Nanobody variants against a DUF1844 domain-containing protein

The target is a bacterial DUF1844 domain-containing protein.

Target sequence: MSKKGDGFTMEEEGKQKLSTREAMPKIDFSSFILSLYSSGLVQLGKVEEPSTGKKSVNLDLAQHSIDMIAMLEEKTCGNLTSDEENLLKTLLSELRLAYVEARA

Starting nanobody, numbered sequentially along the chain: EVQLVESGGGVVQPGGSLRLSCAASGFTLDDLSMSWVRQAPGKGPEWVSSIFVRIGYTLYADSVKGRFTISRDNSKNTLYLQMNSLRPEDTALYYCARDTFLIFTIFIIYSSQGTLVTVSS

All structures and binding outcomes described here are model predictions, not measurements.

1. The first candidate changes F to W at position 101, F to G at 104 and F to Y at 107. F101 contacts target P25, S31, L34 and S38, F104 meets target I27 and F32, and F107 meets target T20 and P50. Predicted binding is improved, and this becomes the working design. The nanobody shifts, with W101 against target P25 and S31, Y107 against target K17 and P50, and G104 making little contact. New backbone hydrogen bonds from binder W47 and I106 to target A23 and L18, respectively, may contribute, but no single edit can be credited.

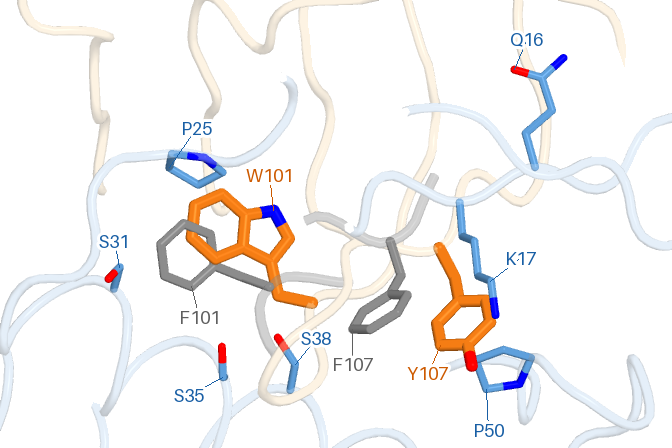
F to W at 101 and F to Y at 107 near target K17, P25, S31 and P50, with old side chains gray, new ones orange and target residues blue. Here and below, any dashes link polar atoms that lie close in one sampled model; some don't hold up in repeat predictions, and the text doesn't count them.

2. The edit is I to L at position 108, which rests against target Q16 and L18 and shares a backbone hydrogen bond with Q16. Predicted binding is unchanged, so I108 stays. Leucine preserves these contacts, suggesting that either branching pattern fits.

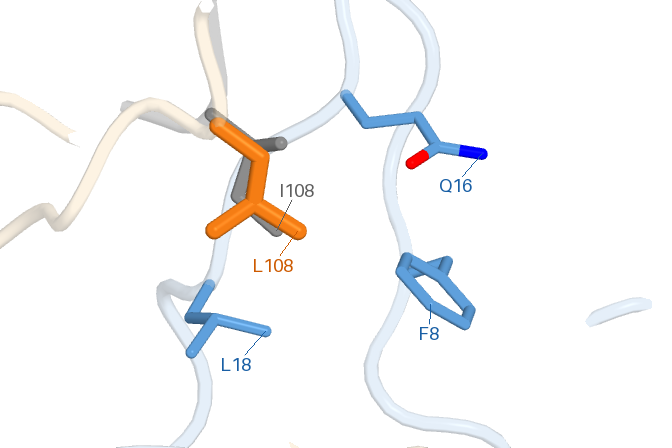
I to L at 108, beside target Q16 and L18.

3. This candidate combines Y to F at position 57, T to F at 105 and I to M at 106. Y57 touches target L34 and L87 and hydrogen-bonds to D83, T105 meets target K17, and I106 contacts target L18, M24 and P25. It is a poorer predicted binder and is set aside. F57 lacks the hydroxyl that bonded to D83, F105 only grazes M24, and M106 retains just P25. The pose moves and the backbone bonds to target L18 and A23 disappear, so several losses could be responsible.

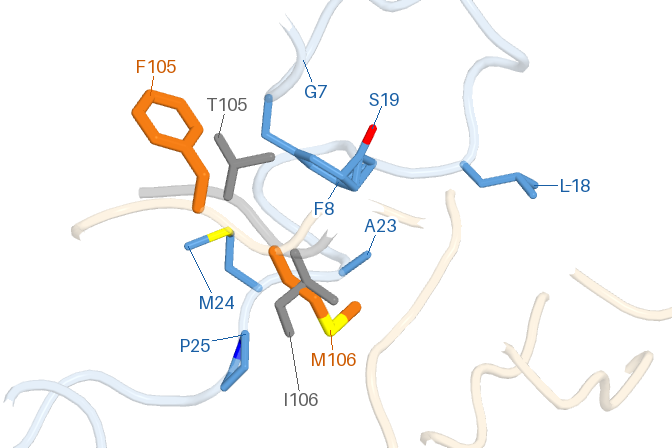
I to M at 106 and T to F at 105, with target L18, M24 and P25.

4. F to H at position 52 alters a ring lying against target L34 and Y37. The edit is predicted to weaken binding, and F52 is retained. Histidine keeps both neighbors and adds a hydrogen bond to target S38, but the nanobody moves and its I55 leaves target T90 and E94. This nonpolar patch probably suits phenylalanine better than a smaller, polar ring.

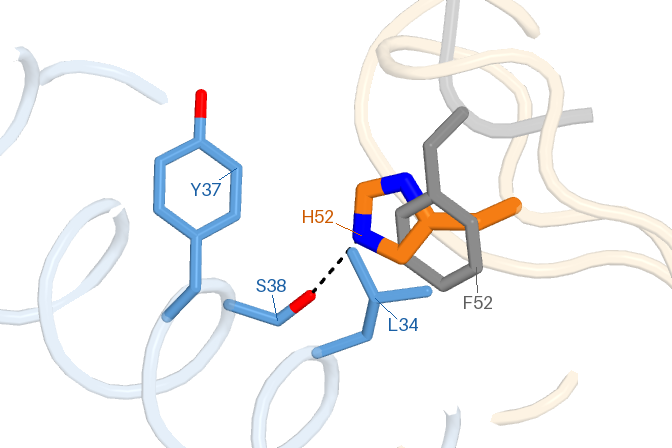
F to H at 52, facing target L34, Y37 and S38.

5. Next is L to G at position 102, where leucine touches target S39. The candidate is more likely to bind, by the model, and becomes the working design. In an adjusted pose, the G102 backbone hydrogen-bonds to target S35. Removing the side chain may let the loop settle more comfortably against the target helix.

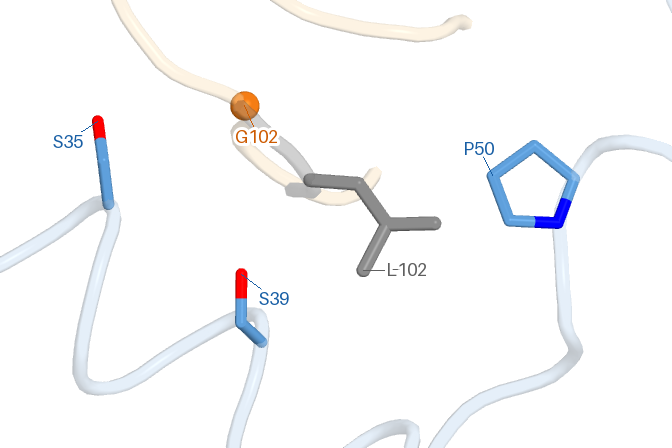
L to G at 102, near target S35 and S39.

6. T to I at position 100 replaces a residue contacting target V42 and P50. Predicted binding stays level, and T100 remains. Isoleucine additionally reaches target V47, but the extra nonpolar contact appears to add little to what threonine provides.

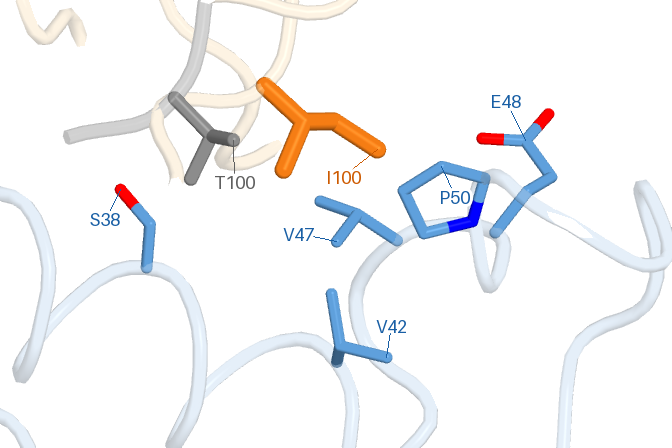
T to I at 100, with target V42, V47 and P50.

7. The edit is Y to F at position 110, whose tyrosine only brushes target E48. The candidate is neither a better nor a poorer predicted binder, so Y110 stays. Phenylalanine makes no lasting target contact, and the hydroxyl seems dispensable.

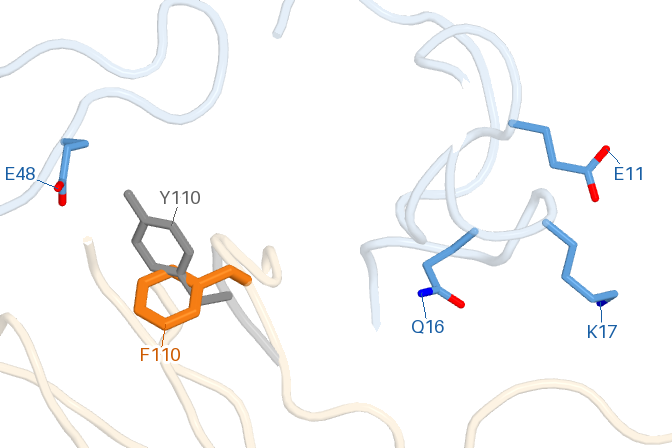
Y to F at 110, shown with target K17 and E48.

8. L to G at position 32 removes a side chain resting on target V47. Predicted binding is greatly improved, and the edit enters the working design. G32 only skims target L41 and V47, while binder R54, R98 and Y110 gain packing against target E94, V47 and E48, respectively. The leucine may have obstructed a closer fit of the surrounding residues. The bond from binder G102 to target S35 is lost, so it is apparently not essential.

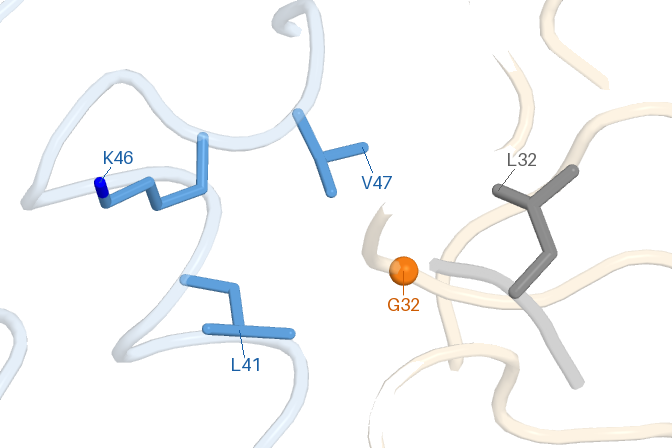
L to G at 32, beside target L41, K46 and V47.

9. This candidate changes D to T at position 31, which contacts target L41. It is about as likely to bind, by the model, and D31 is kept. Threonine sits loosely near target Y37, L41 and K46. Binder R98 loses its contact with target V47 and its salt bridge to E48, suggesting that neither is decisive.

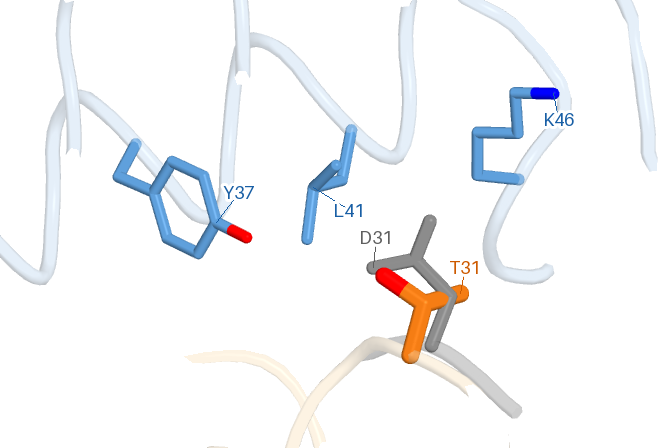
D to T at 31, near target Y37, L41 and K46.

10. W to Y at position 101 exchanges a ring that covers target P25, S31, L34 and S35. Predicted binding is unchanged, and W101 stays. Despite a shifted pose, tyrosine keeps all of these but S31, along with the backbone hydrogen bond to target S38. A smaller aromatic side chain seems sufficient to cover this surface.

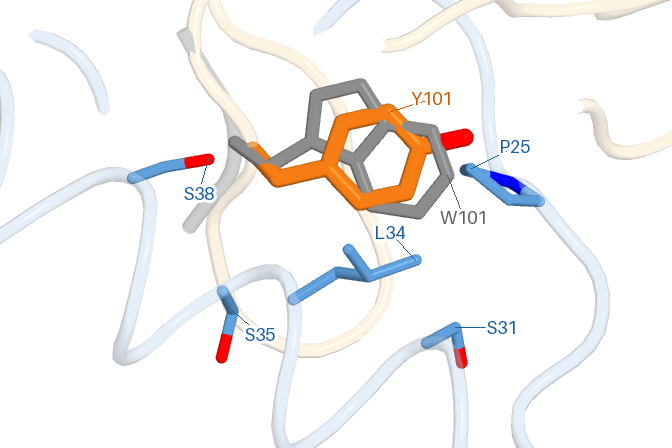
W to Y at 101, with target P25, S31, L34, S35 and S38.

11. T to I at position 100 recurs, now with G32 present and threonine still touching target V42 and P50. Again the edit is predicted neither to strengthen nor to weaken binding, and it is not adopted. The added contact with target V47 returns and seems equally unimportant in this background.

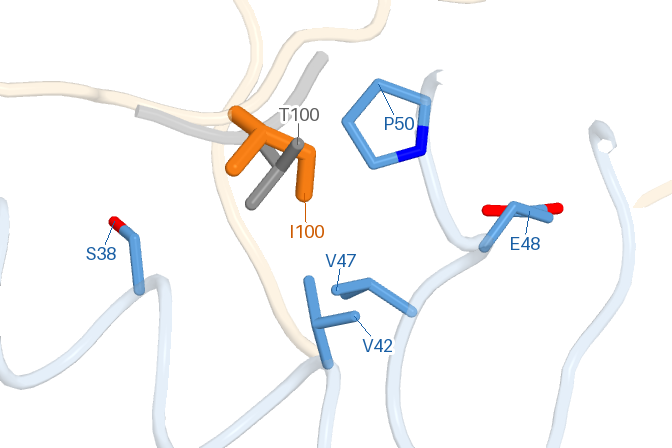
T to I at 100, beside target V42, V47, E48 and P50.

12. The edits are R to N at position 98, T to Q at 100 and W to N at 101. R98 touches target V47 and pairs with E48, T100 meets target V42 and P50, and W101 covers target P25, S31, L34 and S35. The candidate is a far poorer predicted binder and is dropped. N98 cannot form the salt bridge, and N101 keeps only its backbone bond to target S38, although Q100 gains a hydrogen bond to target S39. Lost aromatic packing is a plausible cause, but the edits are not separated.

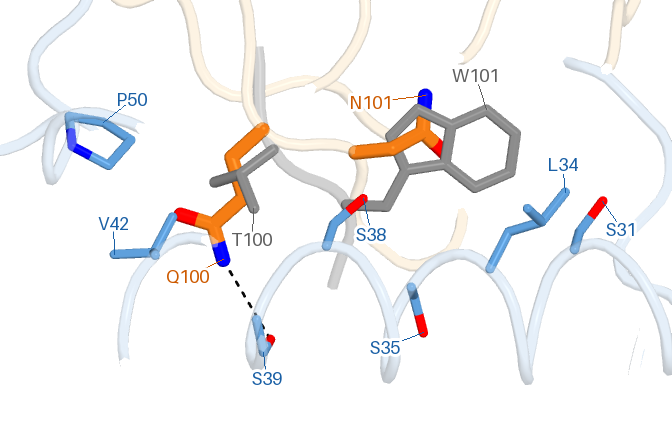
T to Q at 100 and W to N at 101, along target L34, S38, S39 and V42.

13. This candidate carries D to F at position 31, W to N at 101 and Y to T at 110. On the target, D31 touches L41, W101 the patch around P25 and L34, and Y110 touches E48. Predicted binding is sharply reduced, leaving the working design as it is. In the altered pose, F31 reaches target L41 and K46, N101 hardly engages, and T110 has no stable partner. Other single edits at 31 and 110 are tolerated, which points to the missing ring at 101 without proving it.

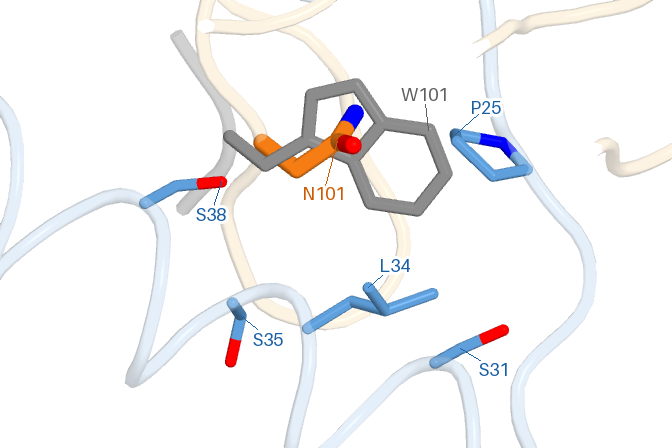
W to N at 101, facing target P25, S31, L34 and S35.

14. L to F at position 59 enlarges a side chain lying against target L34. The candidate is less likely to bind, by the model, so L59 remains. Phenylalanine contacts target S31 instead. The ring may fit poorly in the leucine's space, trading a hydrophobic partner for a small polar one.

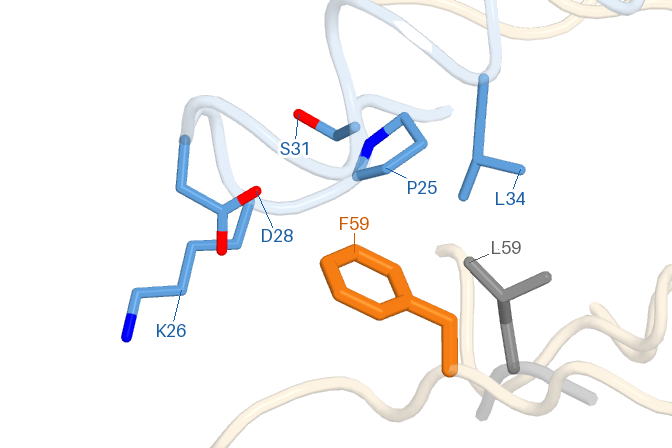
L to F at 59, near target S31 and L34.

15. The edit is T to V at position 100, next to target V42 and P50. Predicted binding holds steady, and T100 is retained. Valine keeps both contacts and adds target S38. It resembles threonine in shape, so the result suggests that the hydroxyl is not needed.

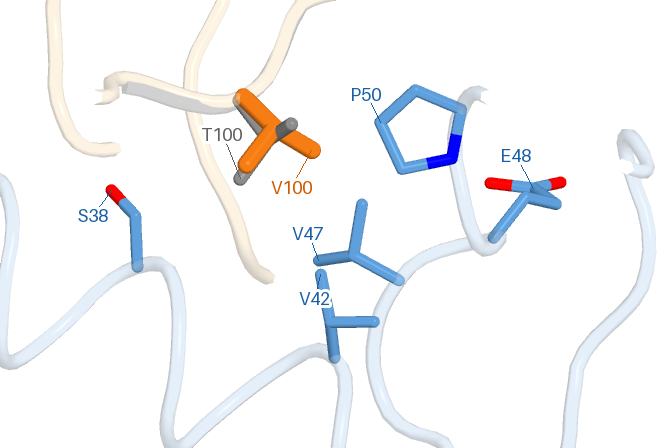
T to V at 100, with target S38, V42 and P50.

16. Y to I at position 110 replaces a ring that now leans on target E48. The candidate is a comparable predicted binder and is not carried forward. Isoleucine finds no consistent partner, the pose moves, and binder R98 leaves target V47. Packing at 110 therefore appears to contribute little.

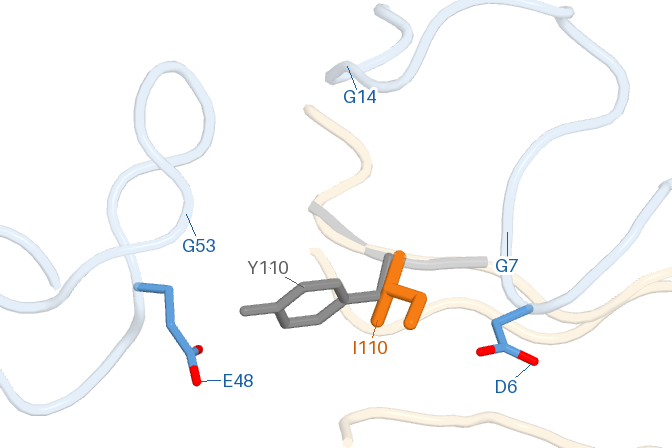
Y to I at 110, shown with target E48 and G53.

17. Next is I to L at position 106, which lies against target M24 and P25. Predicted binding is unchanged, and I106 stays. With the nanobody repositioned, leucine keeps only P25, while binder W47 gains packing against target A23. These changes may offset one another.

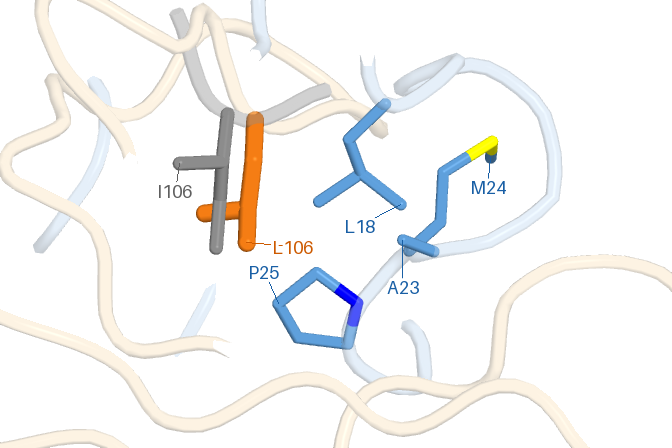
I to L at 106, beside target A23, M24 and P25.

18. D to Y at position 31 replaces the aspartate touching target L41. By the model, binding is no more or less likely, so D31 remains. Tyrosine contacts target L41 and K46, binder R54 forms a salt bridge with target E94, and binder T100 leaves target V42. As with threonine, the result suggests that position 31 needs no particular size or charge.

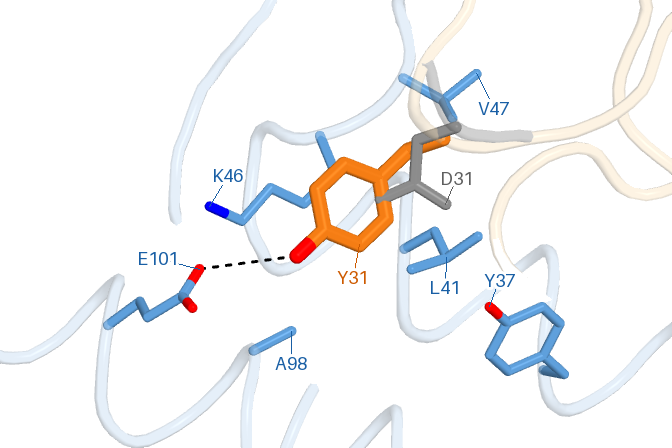
D to Y at 31, near target Y37, L41 and K46.

19. G to R at position 104 adds a long, charged side chain where glycine lightly brushes target M24 and I27. Predicted binding is about the same, and G104 is kept. Arginine only grazes target L18, S19 and M24, which may explain why it is tolerated. Binder I106 regains its backbone bond to target L18 without evident benefit.

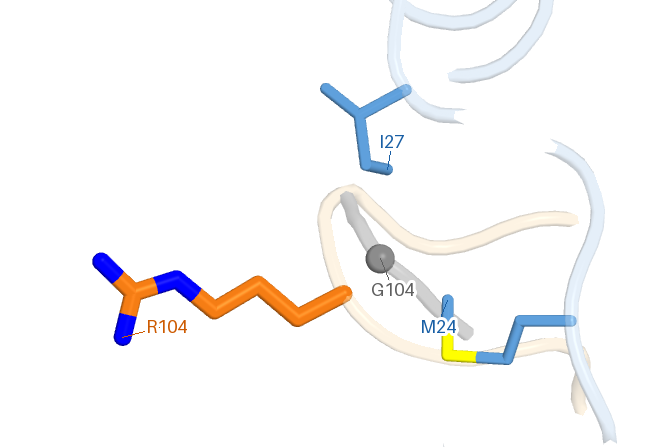
G to R at 104, with target M24 and I27.

The top-ranked design in the series is candidate 8, a far better predicted binder than the starting nanobody. It carries L to G at position 32, F to W at 101, L to G at 102, F to G at 104 and F to Y at 107.

Final sequence: EVQLVESGGGVVQPGGSLRLSCAASGFTLDDGSMSWVRQAPGKGPEWVSSIFVRIGYTLYADSVKGRFTISRDNSKNTLYLQMNSLRPEDTALYYCARDTWGIGTIYIIYSSQGTLVTVSS

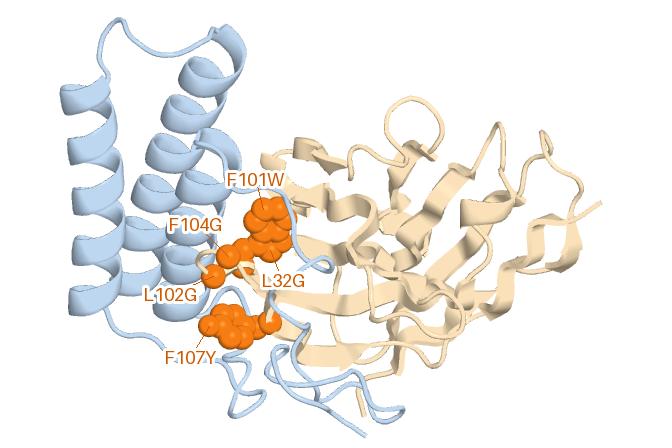
The final complex, with the target pale blue, the binder pale orange and side chains that differ from the start as orange spheres.

The predictions favor a binder that covers the target surface around P25, L34 and Y37 with aromatic and aliphatic side chains: W or Y at binder position 101, F at 52 and L at 59. Around this core, T, V or I at 100 suits target V42 and P50, and I or L at 106 suits target P25. In the final model, binder W47 also holds target A23 to P25, binder Y57 meets target L34 and L87, and binder R98 pairs with target E48, though none is tested alone.

Glycine is favored over leucine at binder positions 32 and 102, probably because less bulk permits a better fit, while the single edits at 31, 108 and 110 make little difference. The predictions disfavor histidine at 52, phenylalanine at 59, the combined edits at 57, 105 and 106, and above all the combinations that replace the ring at 101 with asparagine.